Scientist: The target is a DUF4219 domain-containing protein from Austropuccinia psidii MF-1: MLEKSTETKELNIPTLDGSNYSQWHIRMKIHLQSKDLLDVCEKPLSEDANTTAASKWKKASHEAINIIISRISDRVFLEVVNPTTTEKADLLWSKIKNQYASV

The starting antibody Fv is: VH: QVQLVQSGAEVKKPGASVKLSCKASGFPRKNYFISWVRQAPGQGLEWMGEIFLLFKATNYAQKFQGRVTITADTSTSTAYMELSSLRSEDTAVYYCARAPFMIFGGPGFLRSNGFDSWGQGTLVTVSS VL: DIQMTQSPSSLSASVGDKVTITCHASQGIDDALAWYQQKPGKAPKPLIYAADTLESGVPSRFSGGGSGADYTLTISSLQPEDFATYYCQQYYSTPWTFGQGTKVEIK

Predicted complex (target, then binder):
């Protein structure tokens, strides 16, 4: 079916288009928290993480990235999605904040 | 309604080229892949290549490198596949198929996923 | 390239039978596996992605399983509309490759 955007759309998370960061951010944050995925967006992997913790972080990071990308416009996608931000959720989250948090 | 609609059947002679189209409709965004997959009579499915619709980035199966060209018009959500130097073994039904952008597996950028929509197929017959 | 091998190549079954089709990848693919159903003259129909997740509208008698390099498609109680050819496909790394297909025929 669609790239799972139906699930996040049903939770009324708007598509980020550069004019609605505050609305998008609040709802996306709540959704990510409900899935225990907010920490990987807000904190980098600990430098002391063992292989098990690193694997768990990477899996959670990818899941968070897929959820975030499901609710961004094509224009935002072009601005924030690159090889680095598709590997680490905290980098994608911070790049979106840096690009769109100012009104 | 989401759908992929392909151009009509073609009959070609050996040595010619064919260009097929695939128009996607009903998808709200354009950050996805269109792949071309062919099926010779009585045979299985063979992936030929893909294009990421938003960026027009392409990736081809090595078997078809140099003979296949995949292009797109992002504004109309239409992908094209051109196969050159046709031979009789290129006789097949050619499908387009959509895969959403998903982060899965190893590191990288512009990943494919499983196909969640298929076109109706276009028969290309190559005969002398 | 990741080779996908399905077993069996064909089978005959009756309505109500349980059918299991296997798919072996030449390396681990981390659940990046899809299943498709194809009827003669028709495009493949998506059934399952991520090894075990049913596509929308697919009847619950279909299920997927397995991990690593070995995966299964199970039809718990075969219906008349399920007589078709089934393909697995990996999307772990390019080129995306398909199994050779398993034809399920009426006994």
């Amino acid at each position: 079916m669609l790239e799972k955007s139906t699930e996040t759309k049903e939770l009324n998370i708007p598509t980020l288009d550069g004019s609605n960061y505050s609305q998008w951010h609040i709802r996306m944050k709540i959704h990510l928290q409900s899935k225990d995925l907010l920490d990987v967006c807000e904190k980098p992997l600990s430098e002391d993480a063992n292989t098990t913790a690193a694997s768990k972080w990477k899996k959670a990071s990818h899941e968070a990235i897929n959820i975030i990308i499901s609710r961004i416009s094509d224009r935002v996608f072009l601005e924030v999605v690159n090889p680095t931000t598709t590997e680490k959720a905290d980098l994608l989250w911070s790049k979106i904040k840096n690009q769109y948090a100012s009104v | 309604q989401v759908q992929l609609v392909q151009s009509g059947a073609e009959v070609k002679k050996p040595g010619a080229s064919v260009k097929l189209s695939c128009k996607a409709s009903g998808f709200p965004r354009k950050n996805y892949f269109i792949s071309w997959v062919r099926q010779a009579p009585g045979q299985g499915l063979e992936w030929m290549g893909e294009i990421f619709l938003l960026f027009k980035a392409t990736n081809y199966a090595q078997k078809f490198q140099g003979r296949v060209t995949i292009t797109a018009d992002t504004s109309t959500s239409t992908a094209y596949m051109e196969l050159s130097s046709l031979r009789s073994e290129d006789t097949a039904v050619y499908y387009c198929a959509r895969a959403p952008f998903m982060i899965f597996g190893g590191p990288g950028f512009l990943r494919s996923n499983g196909f969640d929509s298929w076109g109706q197929g276009t028969l290309v017959t190559v005969s002398s | 390239d990741i080779q996908m091998t399905q077993s069996p190549s064909s089978l005959s079954a009756s309505v109500g039978d349980k059918v299991t089709i296997t798919c072996h990848a030449s390396q681990g693919i981390d659940d990046a596996l899809a299943w498709y159903q194809q009827k003669p003259g028709k495009a493949p129909k998506p059934l399952i992605y991520a090894a075990d997740t049913l596509e929308s509208g697919v009847p619950s008698r279909f299920s997927g399983g397995g991990s690593g390099a070995d995966y299964t498609l199970t039809i718990s109680s075969l219906q008349p509309e399920d007589f078709a050819t089934y393909y697995c496909q990996q999307y772990y790394s390019t080129p995306w490759t398909f199994g050779q297909g398993t034809k399920v025929e009426i006994k």

Where does it sit?

Colleague: On a mostly helical surface of the target, from about Lys59 to Glu87, including the loop residues Ile72, Ser73 and Val81 to Pro83. The VH loops make most of the contacts. Numbering is sequential along each chain. All structures and binding outcomes here are predictions, with no experiment behind them.

Scientist: Each step is compared with the incumbent, the best design so far. What does VH Phe52→Val do?

Colleague: Predicted binding is sharply reduced, so the starting design stays. Phe52, in CDR-H2, rests against the target's Phe77. With valine there is no reliable pose, perhaps because the short side chain cannot replace that ring-to-ring contact.

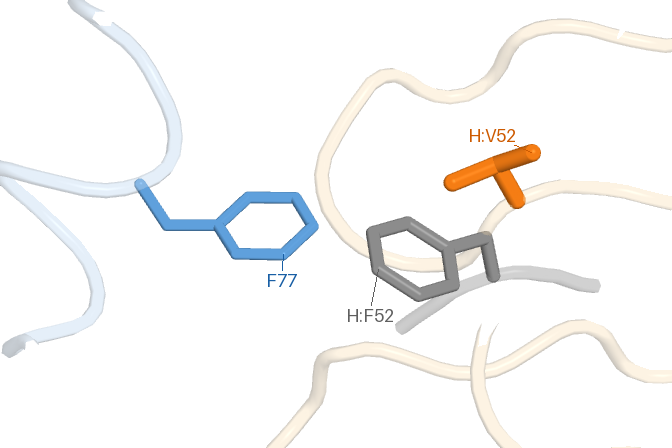
VH Phe52→Val beside target Phe77, with the old side chain gray, the new one orange and target residues blue. Only one of the repeated predictions is pictured each time, with dashes for its possible hydrogen bonds; the text follows the consensus of the predictions, so the two can differ.

Scientist: And VH Arg29→Ile?

Colleague: Computed binding goes down steeply, and arginine stays. From CDR-H1, it forms a salt bridge with the target's Glu3, hydrogen-bonds to the Ser70 backbone and lies against Asp74, despite the like charge of Arg71 nearby. Isoleucine offers neither charge nor side-chain hydrogen bonds, which may be why the variant cannot be placed with confidence.

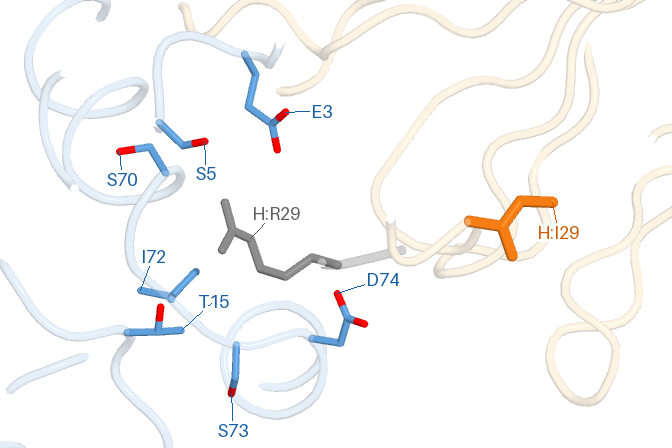
VH Arg29→Ile, overlaid on the earlier pose, with target Glu3, Ser70 and Asp74.

Scientist: What about VH Arg98→Tyr?

Colleague: Predicted binding is improved, and this becomes the incumbent. Arg98, at the base of CDR-H3, only grazes the target's Leu2, and tyrosine makes no lasting target contact, so the contacts don't explain the gain.

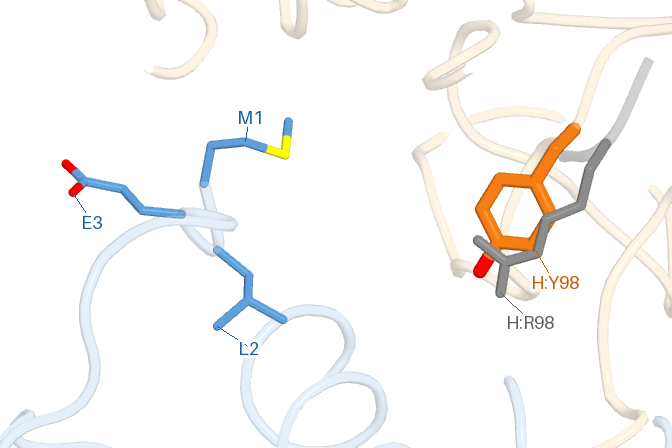
VH Arg98→Tyr with target Met1, Leu2 and Glu3.

Scientist: How does VH Asn31→Ile fare on top of that?

Colleague: It is computed to be favorable and is carried forward. Both side chains meet the target's Phe77 from CDR-H1, but nonpolar isoleucine plausibly suits the ring better. Elsewhere, VH Lys30 gains a salt bridge to target Asp74, and VH Tyr98 settles against target Leu2. VH Arg29 now leans on target Ser70, giving up its hydrogen bond there and its packing against Asp74.

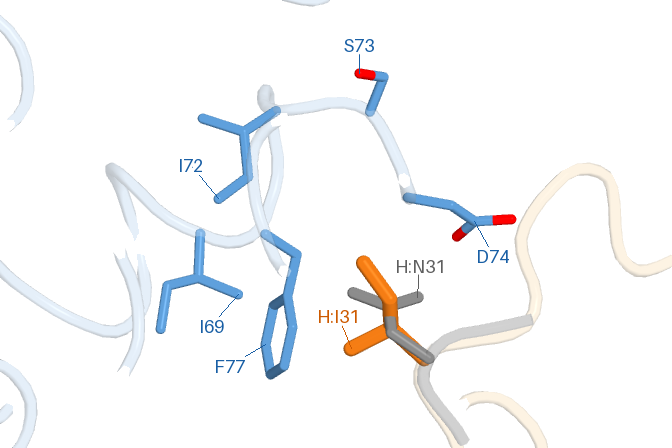
VH Asn31→Ile with target Ile69, Asp74 and Phe77.

Scientist: And VH Ile31→Pro?

Colleague: It is far inferior by the score, so isoleucine remains. In place of the contact with target Phe77, we get no dependable pose. Proline is also nonpolar, but it restricts the backbone and lacks an amide hydrogen, so it may distort the loop.

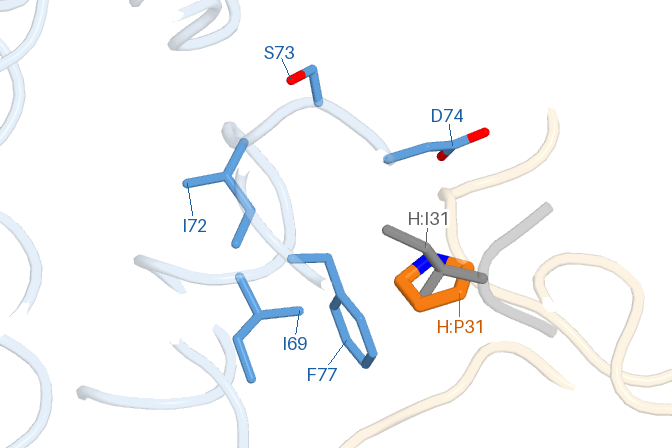
VH Ile31→Pro with target Ile69, Asp74 and Phe77.

Scientist: What happens with VH Leu54→Tyr?

Colleague: Computed binding goes down a long way, and leucine is retained. It nestles from CDR-H2 against the target's Asp74, Phe77 and Leu78. The tyrosine variant finds no convincing placement, suggesting that a long, rigid ring doesn't fit there.

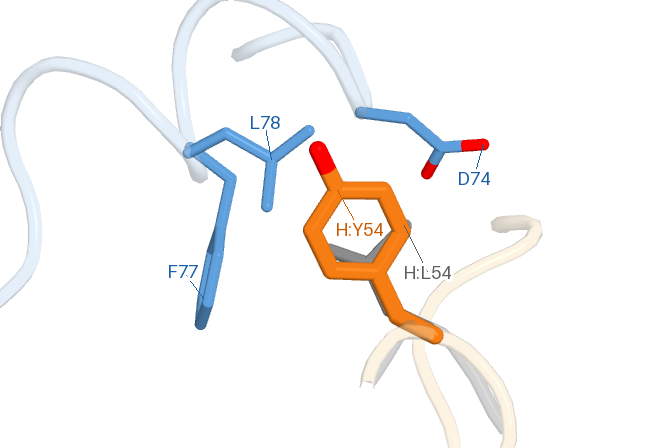
VH Leu54→Tyr, overlaid on the earlier pose, with target Asp74, Phe77 and Leu78.

Scientist: On the other chain, VL Ser56→Ala?

Colleague: Predicted binding is essentially unchanged, and the incumbent stands. This CDR-L2 serine just brushes the target's Glu3, while alanine has no consistent partner. The VH Lys30 salt bridge to target Asp74 and the VH Tyr98 contact with target Leu2 also disappear, so neither seems essential.

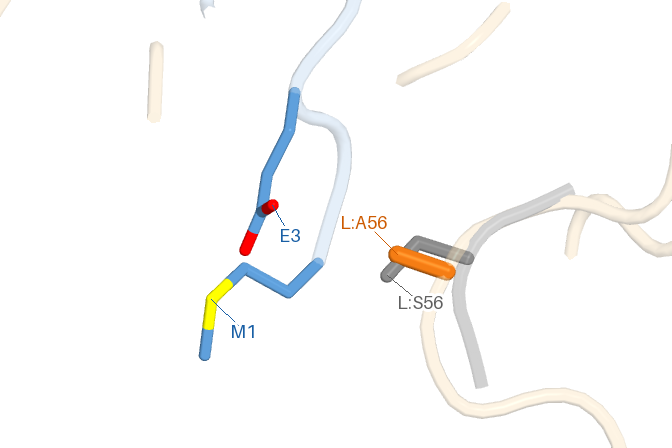
VL Ser56→Ala with target Met1 and Glu3.

Scientist: What does VH Met102→Asn give?

Colleague: It is computed to be unfavorable, so methionine stays. In CDR-H3, Met102 lies against the target's Asn66, and asparagine hydrogen-bonds to it instead. VH Ile103 gains contact with target Ile65, while VH Phe55 loses target Phe77. An exposed hydrogen bond competes with water and may be worth less than the packing it replaces.

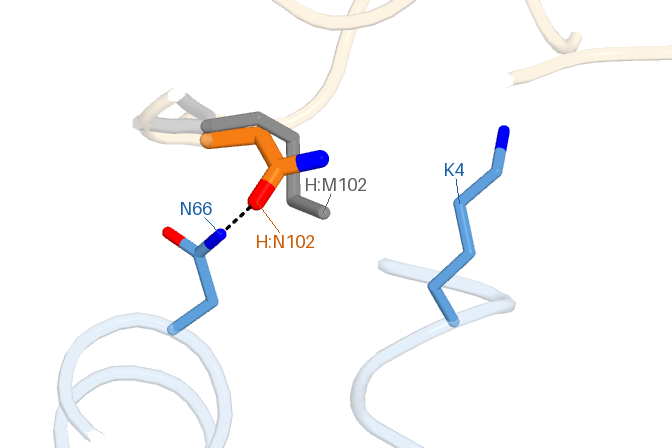
VH Met102→Asn with target Lys4 and Asn66.

Scientist: And VH Arg29→Lys?

Colleague: Predicted binding is reduced, and we keep arginine. In the incumbent it hydrogen-bonds to the backbone of target Ile69 and Ile72 and rests on Ser70. Lysine bonds to the Ser70 and Ile72 backbone instead, and the pose shifts, with VH Ile31 reaching target Asp74 and VH Tyr98 leaving target Leu2. Taken with the isoleucine result, this suggests that charge helps, but that arginine's broad, flat hydrogen-bonding group matters too.

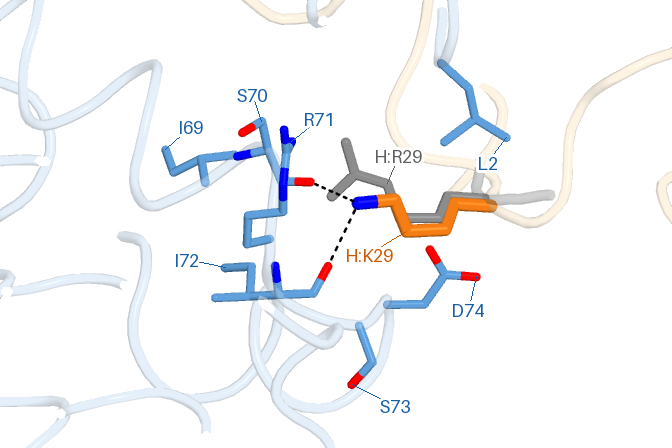
VH Arg29→Lys with target Ile69, Ser70 and Ile72.

Scientist: How about VH Phe104→His?

Colleague: Computed binding goes up, giving a new incumbent. This CDR-H3 phenylalanine has no stable target contact, histidine only skims the target's His62, and VH Tyr98 loses target Leu2. A more polar ring might suit the edge of the interface, but the contacts offer no clear explanation.

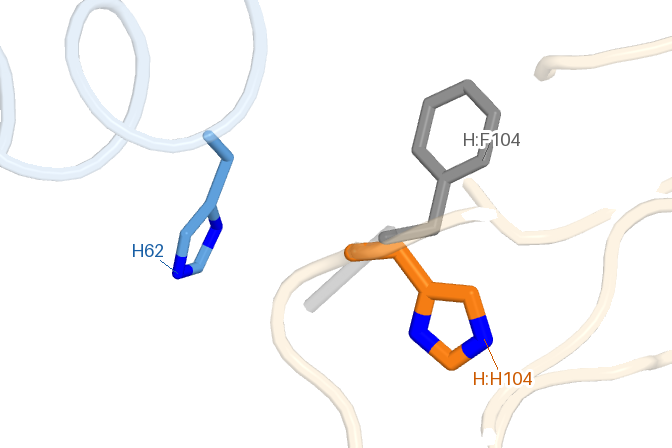
VH Phe104→His with target His62.

Scientist: What comes of VH Phe109→Tyr?

Colleague: The two are about level by the score, so phenylalanine stays. From CDR-H3 it covers the target's Val81, Asn82, Pro83 and Thr86. Tyrosine hydrogen-bonds to the Val81 backbone and keeps the remaining packing. The shared ring seems to do the work, with no net benefit from the hydroxyl.

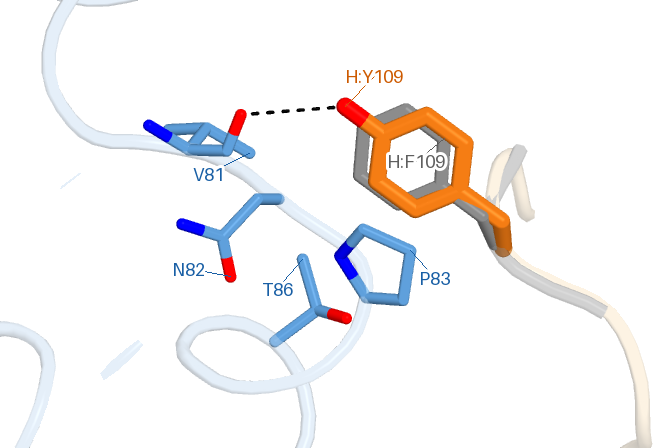
VH Phe109→Tyr with target Val81, Asn82, Pro83 and Thr86.

Scientist: And VL Asp30→Glu?

Colleague: Predicted binding is practically unchanged, and the mutation is not adopted. The CDR-L1 aspartate forms a salt bridge with the target's Lys59. Glutamate keeps the charge but holds no regular contact, while framework VL Tyr49 picks up target Lys4. Either the bridge contributes little or that contact offsets its loss.

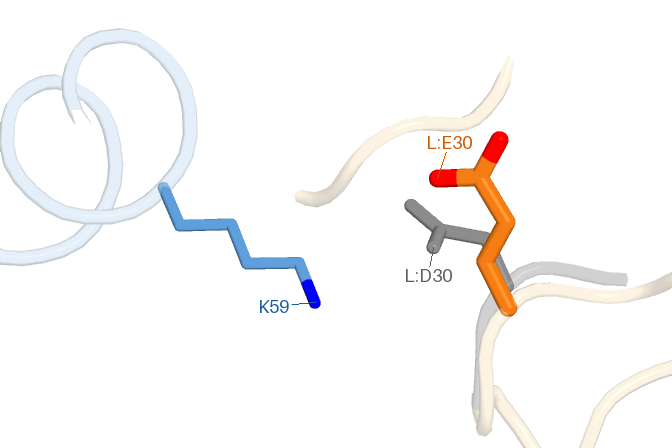
VL Asp30→Glu with target Lys59.

Scientist: What about VH Phe52→Tyr?

Colleague: It is computed to be strongly unfavorable, so Phe52 remains. Tyrosine still meets the target's Phe77, but the pose moves, and VH Ile103 gains packing against target Ile65 and Asn66. The hydroxyl may be hard to accommodate. Since valine also does badly, the position appears sensitive to both size and polarity.

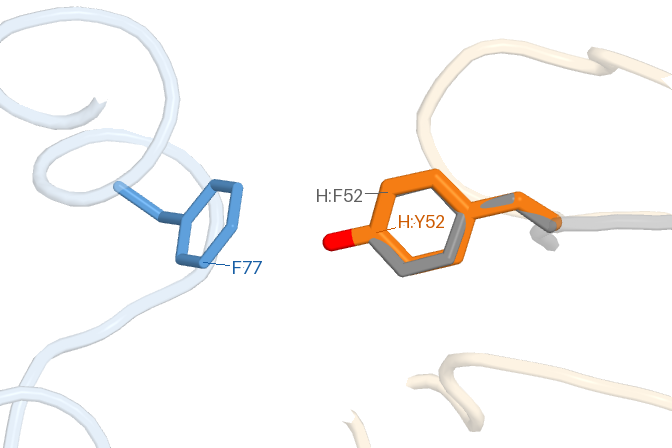
VH Phe52→Tyr with target Phe77.

Scientist: And VH Met102→Pro?

Colleague: Predicted binding is greatly reduced, and the incumbent holds. Methionine's contact with target Asn66 gives way to an uncertain pose. Like asparagine, proline lacks methionine's reach, and it may also bend the backbone where VH Ile103 hydrogen-bonds to Asn66.

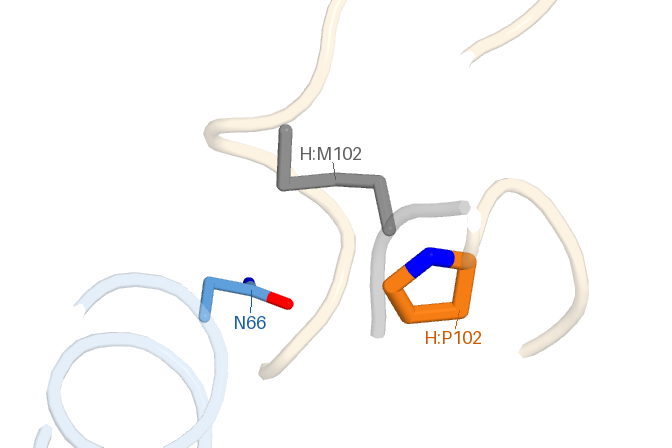
VH Met102→Pro, overlaid on the earlier pose, with target Asn66.

Scientist: How does VH Arg111→Tyr do?

Colleague: Computed binding goes down heavily, so arginine is kept. In the incumbent, this CDR-H3 residue forms a salt bridge with the target's Glu87. Neutral tyrosine makes no persistent target contact, and losing the charge pair is the likely cost.

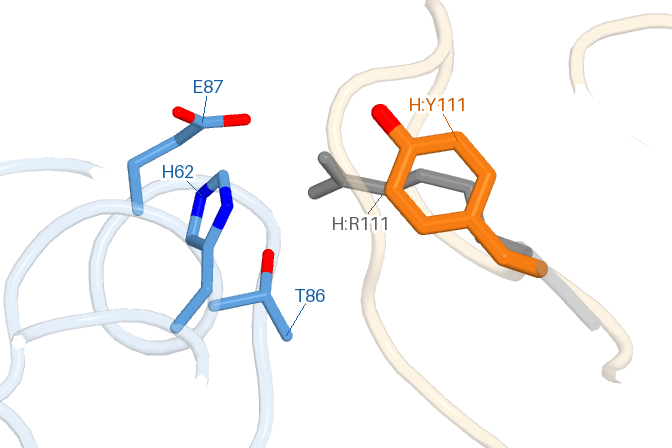
VH Arg111→Tyr with target His62, Thr86 and Glu87.

Scientist: And VH Phe55→Ser?

Colleague: Predicted binding is more or less unchanged, leaving the incumbent in place. The CDR-H2 phenylalanine touches the target's Leu78, whereas serine has no steady partner. That contact appears dispensable.

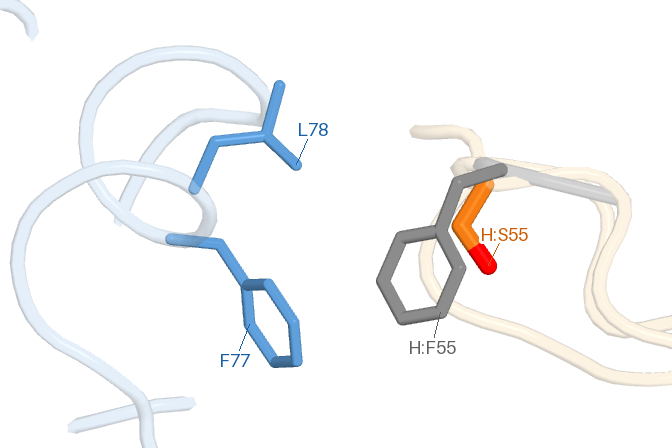
VH Phe55→Ser with target Phe77 and Leu78.

Scientist: Which design is best overall?

Colleague: The one carrying VH Asn31→Ile/Arg98→Tyr/Phe104→His. It is far superior to the start by the score, and its interface is confidently predicted: VH: QVQLVQSGAEVKKPGASVKLSCKASGFPRKIYFISWVRQAPGQGLEWMGEIFLLFKATNYAQKFQGRVTITADTSTSTAYMELSSLRSEDTAVYYCAYAPFMIHGGPGFLRSNGFDSWGQGTLVTVSS VL: DIQMTQSPSSLSASVGDKVTITCHASQGIDDALAWYQQKPGKAPKPLIYAADTLESGVPSRFSGGGSGADYTLTISSLQPEDFATYYCQQYYSTPWTFGQGTKVEIK

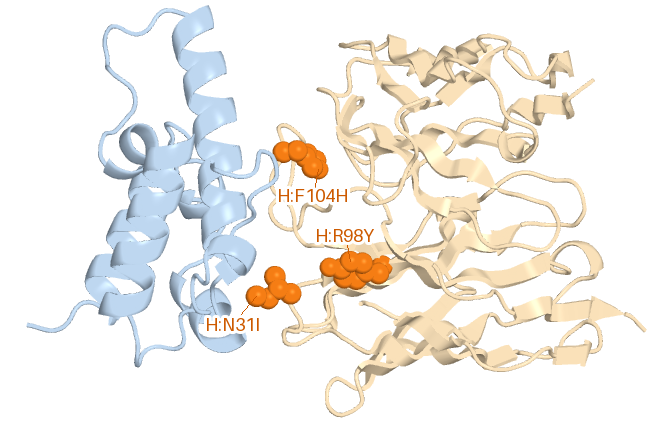
The final complex, with the target pale blue, the binder pale orange and side chains that differ from the start as orange spheres.

Scientist: So what does this target want from a binder?

Colleague: The predictions favor a closely fitted nonpolar cluster around target Phe77, made of VH Ile31, Phe52 and Leu54, alongside VH Phe101, which is not varied here. They favor arginine at VH 29 for the target backbone at Ile69 and Ile72, and at VH 111 for target Glu87. VH Met102 suits target Asn66, with VH Ile103 hydrogen-bonding beside it, and either phenylalanine or tyrosine at VH 109 can cover the target's Val81 to Thr86 patch. VH Tyr98 and His104 are also preferred, for unclear reasons, while VH 55, VL 30 and VL 56 tolerate the mutations tried.

They argue against proline at VH 31 or 102, valine or tyrosine at VH 52, tyrosine at VH 54, and replacing the arginines at VH 29 and 111. Nor do they reward swapping methionine's packing at VH 102 for a hydrogen bond.